Mutations in a minibinder against PTS fructose transporter subunit IIA

The target is the bacterial PTS fructose transporter subunit IIA.

Target sequence: MKIMDFLNKKAVIANLRSTDKEGVIKELVESLVKAAEIKNREEMMKAILAREALGSTGIGQGIGIPHAKSPNVKELVAAFGLSQKGVNFDSLDGEAVYIFFLLIAPEESAGPHLKALARISRMLKDKYFREQLKKSKDEREILRIIQEEDAKEALR

Starting binder sequence: MNLNLEGRFITEDIFFTRFTDGSVEAVLAKNDKALEILKKVLEKYPDQVVTVAFEDGDGEAVVRIKDGEVTYETDEEDEELEEFARKAVEEVNQ

The two are predicted to dock like this:
Amino acid sequence: MKIMDFLNKKAVIANLRSTDKEGVIKELVESLVKAAEIKNREEMMKAILAREALGSTGIGQGIGIPHAKSPNVKELVAAFGLSQKGVNFDSLDGEAVYIFFLLIAPEESAGPHLKALARISRMLKDKYFREQLKKSKDEREILRIIQEEDAKEALR
Amino acid sequence: MNLNLEGRFITEDIFFTRFTDGSVEAVLAKNDKALEILKKVLEKYPDQVVTVAFEDGDGEAVVRIKDGEVTYETDEEDEELEEFARKAVEEVNQ
């Protein structure tokens, strides 16, 4: 599975403005609304925040993976965001989060969601890749880095 | 090993998340440490659906664990993944 199979090119934010959890999730959800991947912003916000309340998806090393399942999406969709300032996301390691993957999956589909998490996990274990993303200046550069990583996965 | 099983975590061996309906998803490495962590997840959430895949699996296979029963979520099958899940279930039930 390639990251570009579920990441919408129009839902990539190179410079997240928010510095708190709810604000960042709102920016990422809004990017999916603008990309026409989802229709109901408030319903998606509620679903993601309800899942976040079970335990922060700030997994350490500057990474956050806010996610939820929804009956209102037909396929797995993702948004990407980069924070230059860092976000207080209640991360497991107590540090700020800079790299965000927001995932929304169909309620009846565990398979695609789990394979996307597997793909993201492999990619984000690479410190060099994380540093390339954090140094990115715009959405075009972020997309180039991700597409190059997808090309490497195809050779596996 | 003292793991936080209330929400989710990432290690070199497993990524784990829990959803608002109580269901669990896990991405597994192919090693004994991931097996031990999966057993702890099954012990903590014995009445929940636990869905698993290998991080470095060659295909799209996903396995569902519920009430000690291991079934495929996907049309594609992976015998190694199935055996890994069945081993975890068997060892928890000992």

Every structure and effect described here is a computed prediction, and none rests on a measurement.

Round 1 introduces S23E into the starting binder, the first incumbent, and predicted affinity stays about level. The serine, on the binder's third strand, only grazes target K69, whereas the longer glutamate forms a salt bridge with it. The attraction may do little more than repay the cost of drawing both charges away from water. S23 stays.

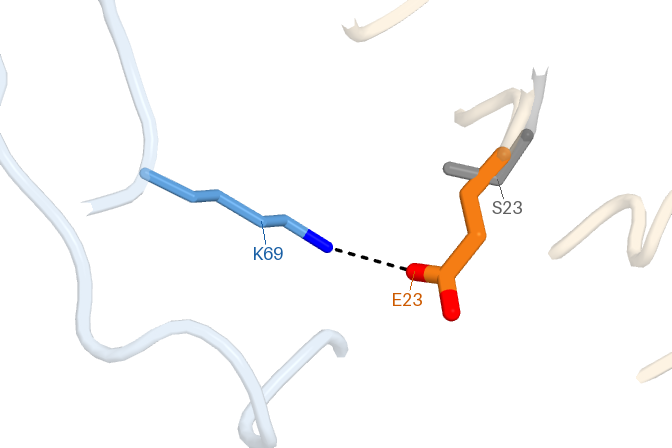
S23E is shown beside target K69, with the old side chain in gray, the new one in orange and the target in blue. These views use one predicted model apiece and draw its polar contacts as dashes; the discussion ignores those that don't recur across predictions.

Round 2 tries V52I, which makes no appreciable difference to predicted binding. On the fourth strand, valine and isoleucine alike sit at the limit of contact with target L114, so the extra carbon seems to have little to engage. New contacts elsewhere, such as binder F15 with target I65, bring no net benefit, and V52 is retained.

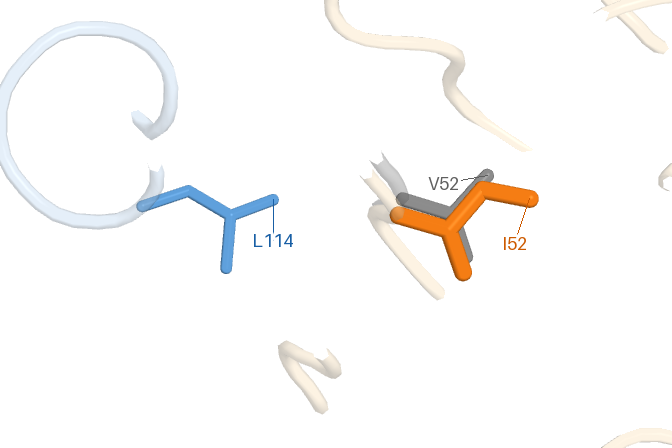
V52I is shown with target L114.

In round 3 the mutation is E25F, and predicted affinity rises. The third-strand glutamate forms a salt bridge with target K69 and a hydrogen bond with H113, and rests against L114. Phenylalanine gives up the polar bonds and spreads across A110, H113, L114 and L117 on a target helix. This largely nonpolar surface probably suits a ring better than a carboxylate. Target K69, meanwhile, finds new partners in binder D21 and S23. E25F is carried forward.

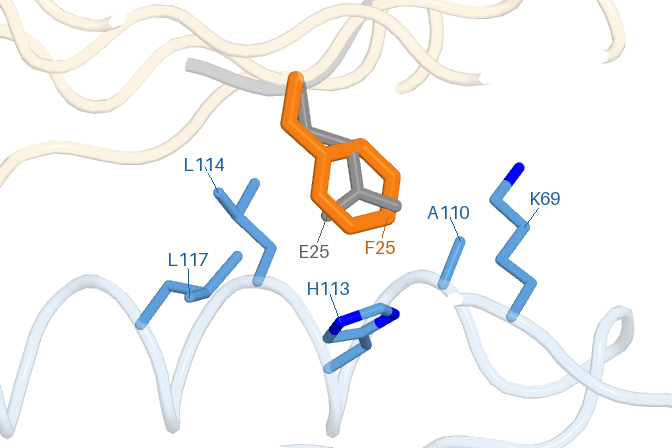
E25F is shown among target K69, A110, H113, L114 and L117.

Round 4 combines R8Q+A53V+D56K+V62N and gives a far poorer predicted binder. Loop residue 8 moves from target G55, S56 and L92 to T57, I59 and a hydrogen bond with H67. On the fourth strand, V53 loses the alanine's contact with target L114, while loop residue N62 keeps little of the valine's hold on target G111 and K115. K56, also in a loop, puts a positive charge near target R156. Lost packing and repulsion could both contribute, and the incumbent stands.

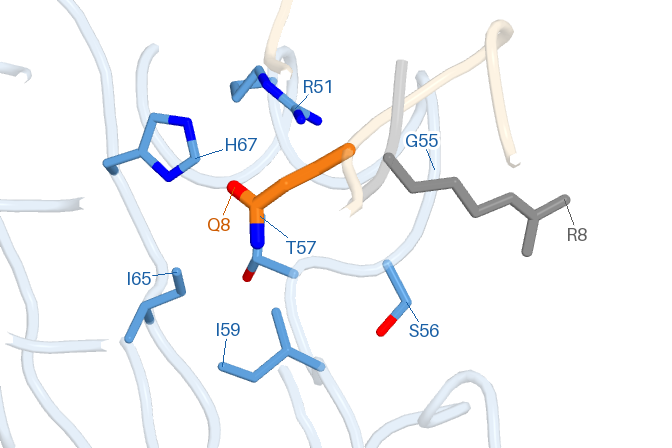
R8Q is shown with target residues including G55, S56, T57, I59 and H67.

Round 5 makes the mutation F25G, which is predicted to impair binding. Contact with target A110, H113, L114 and L117 shrinks to a faint touch on L114, and binder T17 and F19 lose packing against target H67. Since glycine has no side chain, the result suggests that the ring contributes in its own right, beyond removing the original charge. F25 is kept.

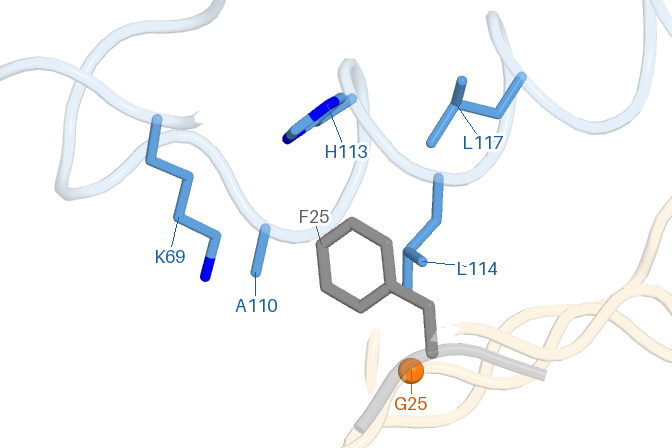
F25G is shown against target K69, A110, H113, L114 and L117.

With F54Y in round 6, predicted affinity falls steeply. The fourth-strand phenylalanine hardly meets target K115, and the tyrosine variant gains a hydrogen bond to it through the binder backbone. However, binder F25 loses target L117, and binder E60 loses target M1. These changes do not readily explain so large an effect; the added hydroxyl may disturb the binder's own packing. F54 remains.

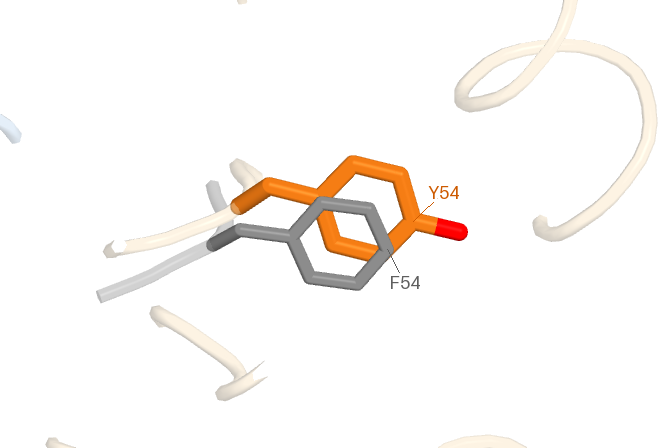
F54Y is shown alone, with no target residue close enough to be drawn.

Round 7 tests R8S+I10R, and the pair is predicted to boost binding greatly. In place of the arginine's contacts with target G55, S56 and L92, serine hydrogen-bonds to target R51, lies against T57 and pairs its backbone with that of S56. On the first strand, I10 has no steady contact in the incumbent. R10 makes a backbone-to-backbone hydrogen bond with target I59, leans on I59 and K125, and hydrogen-bonds to Q61 and the backbones of S121 and L124, despite the like charge of target R130 nearby. A small residue at position 8 may let the two main chains draw together, but neither mutation can be credited alone. Both enter the incumbent.

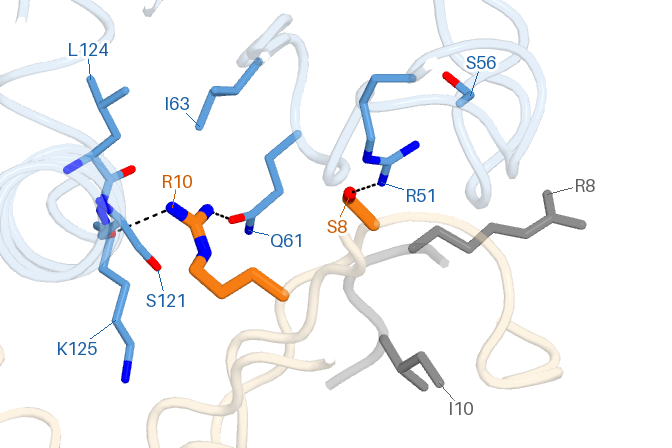
R8S+I10R is shown with target R51, S56, Q61, I63, S121, L124 and K125.

The round 8 variant, D21A+V27L, is much less likely to bind, by the model. Alanine in the loop removes the aspartate's salt bridge with target K69. On the third strand, leucine meets target A118 just as valine does, adding bulk without a new partner. Either the missing charge or crowding could be responsible, and neither mutation is kept.

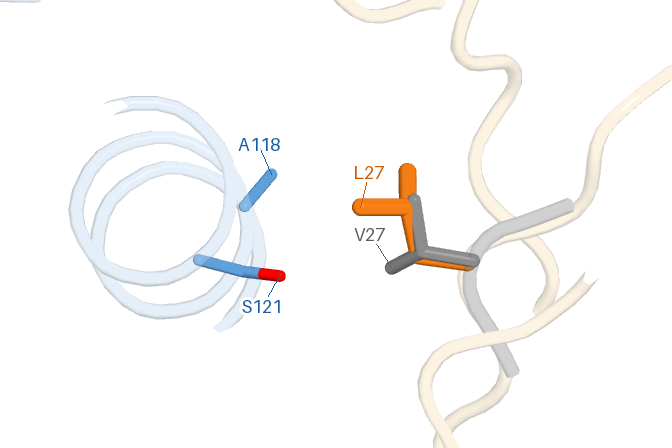
V27L is shown beside target A118 and S121.

Round 9 introduces F15S, and predicted affinity drops sharply. From the second strand, phenylalanine spans target I59, L117 and S121, linking a loop to a helix. Serine offers only a hydrogen bond to S121, and salt bridges from binder E12 and E60 to target K125 and K115 also disappear. A small polar group apparently cannot replace the nonpolar surface that the ring buries. F15 stays.

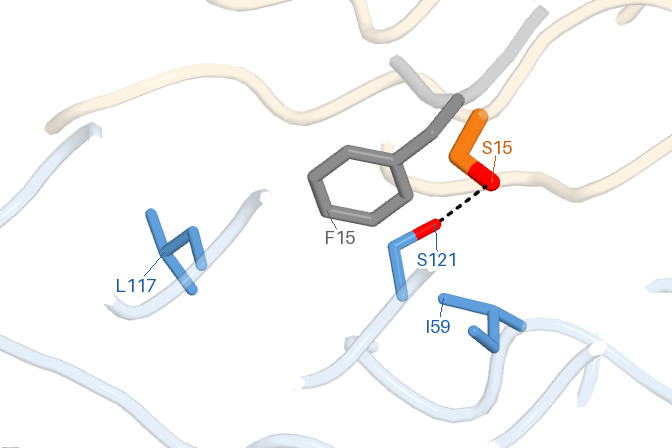
F15S is shown with target I59, L117 and S121.

In round 10, T17E+D56Y is predicted to diminish binding severely. The second-strand threonine hydrogen-bonds to target R51 and H67; glutamate keeps the bond to H67 and forms a salt bridge with R51. Residue 56 exchanges a backbone hydrogen bond to target R156 for packing against R122. These trades look harmless and do not explain the outcome, although the loss of contact between binder F25 and target L117 hints at a poorer fit. The incumbent is unchanged.

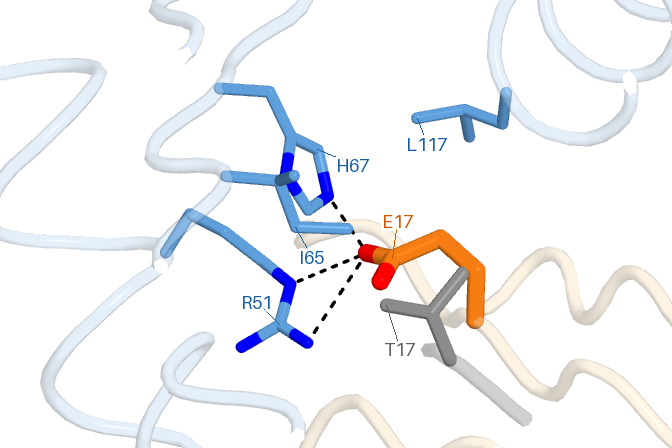
T17E is shown among target R51, I65, H67 and L117.

Round 11 brings R10L+E12D+T20E+E73I and yields a better predicted binder. L10 preserves the backbone pairing with target I59 and the packing against I59 and K125, shedding the arginine's other hydrogen bonds and its charge near target R130. In the loops, D12 keeps a backbone hydrogen bond to target K125 but loses the salt bridge. Where T20 meets target A50 and R51, E20 meets R51 and A68 and hydrogen-bonds to the backbone of K69. Binder residue 73 is peripheral in either form. Relief of repulsion and the new bond from E20 are plausible causes, though neither is isolated. All four mutations are carried forward.

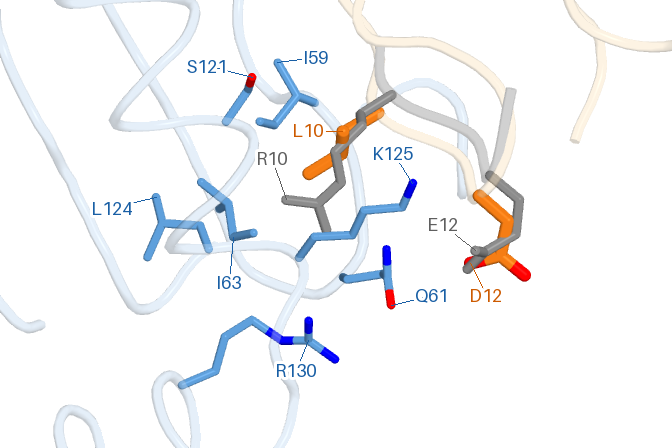
R10L+E12D is shown with target residues including I59, Q61, K125 and R130.

Round 12 applies E6W+S8W+L10M+F25I, and predicted affinity falls a long way. Loop residue 6 remains marginal. W8 reaches target I59 but loses the serine's bond to R51 and its main-chain pairing with S56, while M10 still touches target I59 without pairing with its backbone. I25 covers target H113 and L114 instead of L114, L117 and A118. Added hydrophobic bulk seems a poor substitute for aligned backbones and the ring at position 25. The incumbent holds.

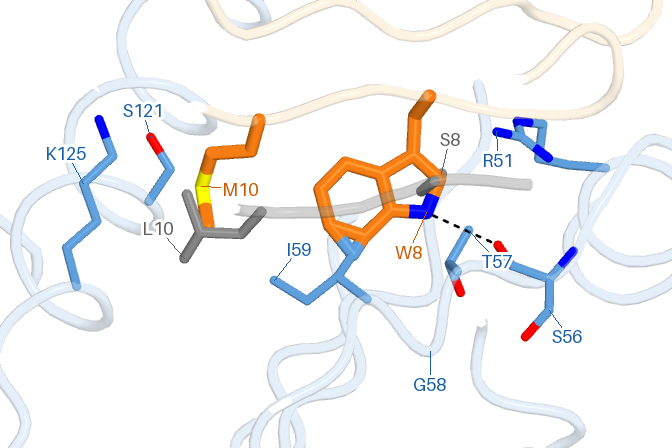
S8W+L10M is shown with target residues including R51, S56, T57, I59 and S121.

In round 13, D12E+R18K leaves predicted binding essentially unchanged. Both mutations conserve charge. E12 keeps the backbone bond to target K125 and adds packing there. On the second strand, K18 retains the arginine's hydrogen bonds with target R51 and L54 but not the one with H67. Gains elsewhere, including binder T51 against target L114, may offset the lost pairing of binder S8 with target S56. Neither mutation is adopted.

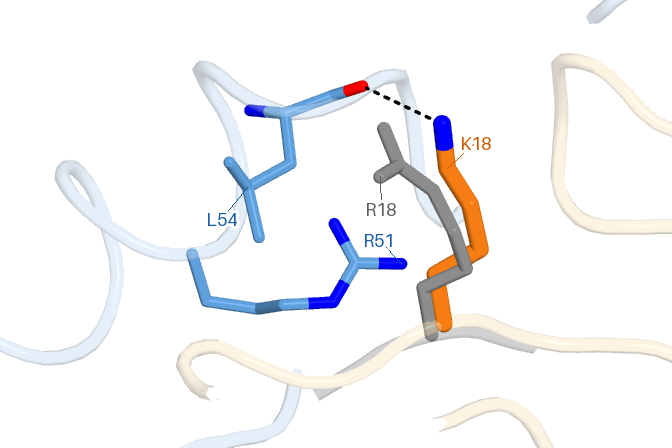
R18K is shown beside target R51 and L54.

Round 14 tests G7I+F25G, which is predicted to impair binding heavily. In the loop, isoleucine turns the glycine's glancing contact with target L92 into packing, but binder S8 loses its hold on target S56 and T57. G25 surrenders nearly all contact with target L114, L117 and A118. Removing the ring is unfavorable by itself in round 5, and the loss of a flexible glycine at position 7 may add to the cost. The incumbent stays.

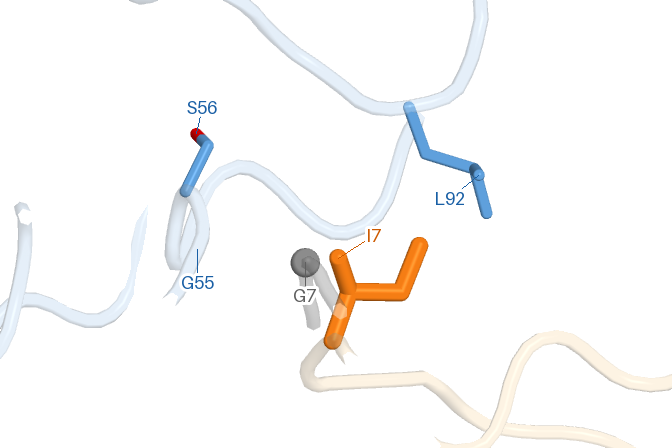
G7I is shown with target G55, S56 and L92.

Round 15 combines S8L+F9V+V27Y+E55D, making the design far less likely to bind, by the model. L8 trades the serine's hydrogen bonds for contact with target T57, I59 and I65, and first-strand V9 loses the phenylalanine's contact with target L92. Y27 extends beyond target A118 to G111, L114 and K115, while loop residue 55 switches its salt bridge from target K125 to R122. The binder shifts, and its L10 no longer pairs with target I59. The new contacts may thus come at the expense of backbone alignment, and none of the mutations is kept.

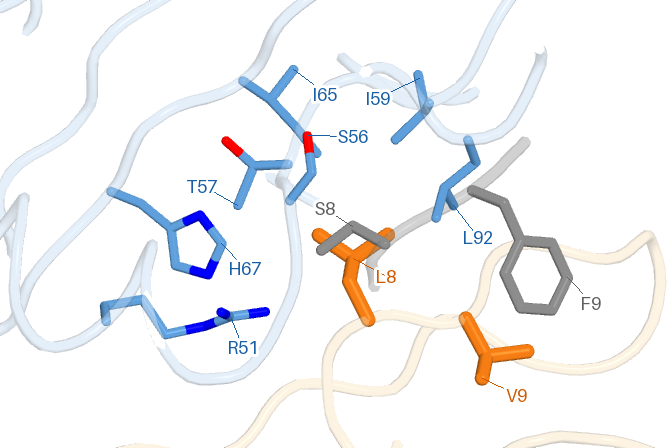
S8L+F9V is shown with target residues including R51, S56, T57, I59, I65 and L92.

With G7L+R18Y+F25Y+D58Y, round 16 produces a much poorer predicted binder. L7 finds no stable partner, and Y18 loses the arginine's hydrogen bonds with target R51, L54 and H67. Y25 contacts target A110 and L114 but leaves L117 and A118. Loop residue Y58 merely rests against target R156, where aspartate forms salt bridges with R122 and R156. The binder again sits differently, so individual effects are hard to separate. The incumbent is retained.

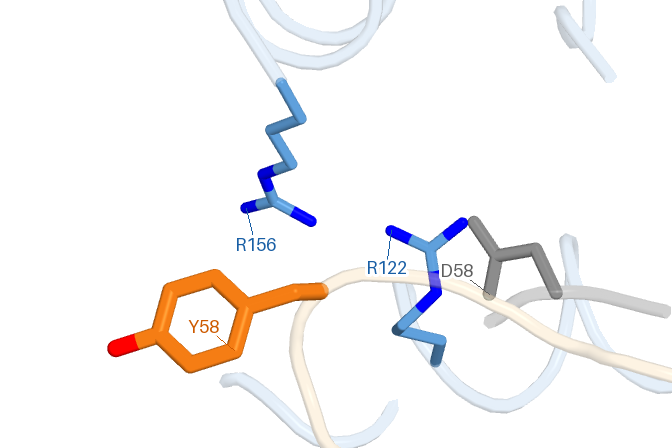
D58Y is shown with target R122 and R156, with the old binder laid onto the new pose.

Round 17 introduces F15E+E20L, and predicted affinity falls drastically. The variant cannot be placed reliably on the target, so its contacts are unknown. In the incumbent, F15 covers target I59, L117 and S121, and E20 hydrogen-bonds to the backbone of target K69. A charge at the largely nonpolar site and a hydrocarbon at the polar one would plausibly mismatch both. Neither mutation is accepted.

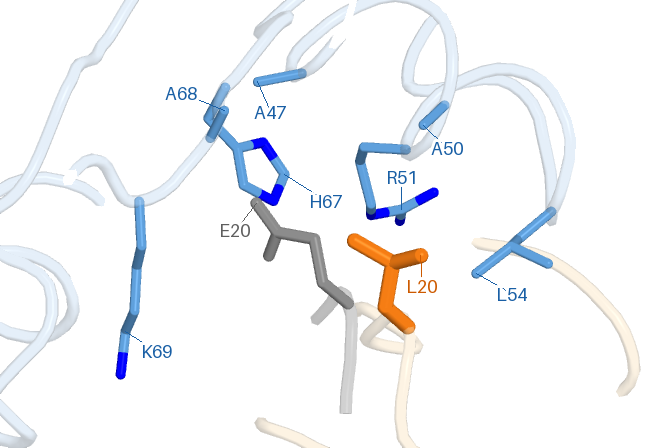
E20L is shown with target residues including R51, H67, A68 and K69.

The best design overall is the incumbent from round 11, which differs from the start by R8S+I10L+E12D+T20E+E25F+E73I. It is a far better predicted binder than the starting design, and its interface is modelled with confidence.

Final binder sequence: MNLNLEGSFLTDDIFFTRFEDGSVFAVLAKNDKALEILKKVLEKYPDQVVTVAFEDGDGEAVVRIKDGEVTYITDEEDEELEEFARKAVEEVNQ

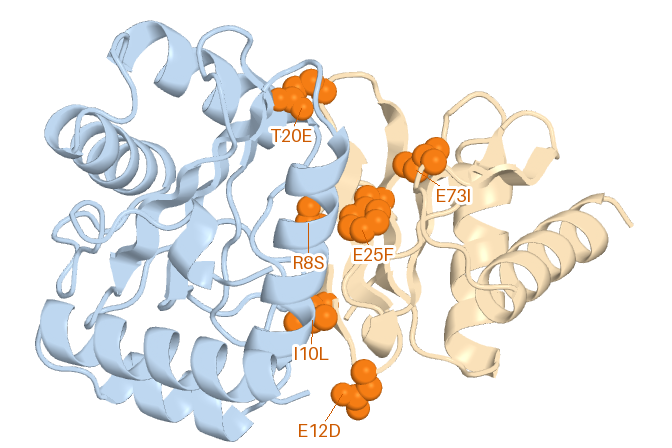
The whole final complex is shown with the target in pale blue, the binder in pale orange and the side chains that differ from the start as orange spheres.

For this target, the predictions favor a nonpolar center bordered by backbone hydrogen bonds. Phenylalanines at binder positions 15 and 25 cover target I59 and the helix face bearing L114, L117, A118 and S121, assisted by binder F19 and V27. These two rings have the clearest support, because each is tested by a single mutation. Beside them, the favored design has a small polar serine at position 8 and leucine at position 10, whose backbones pair with target S56 and I59. Arginine at position 10 also supports this pairing, and the evidence for both positions comes from combined mutations.

Around this center, binder T17, R18 and E20 supply hydrogen bonds to target R51, H67 and K69. Acidic residues at binder positions 55, 56, 58 and 60 face the basic target residues K115, R122, K125 and R156.

The predictions argue against stripping the ring from binder position 15 or 25 and against adding a hydroxyl to binder F54. Less certainly, they disfavor bulk at positions 7, 8 and 27 and the loss of negative charge at 56 and 58. An additional salt bridge at the rim is not enough in itself to raise predicted affinity.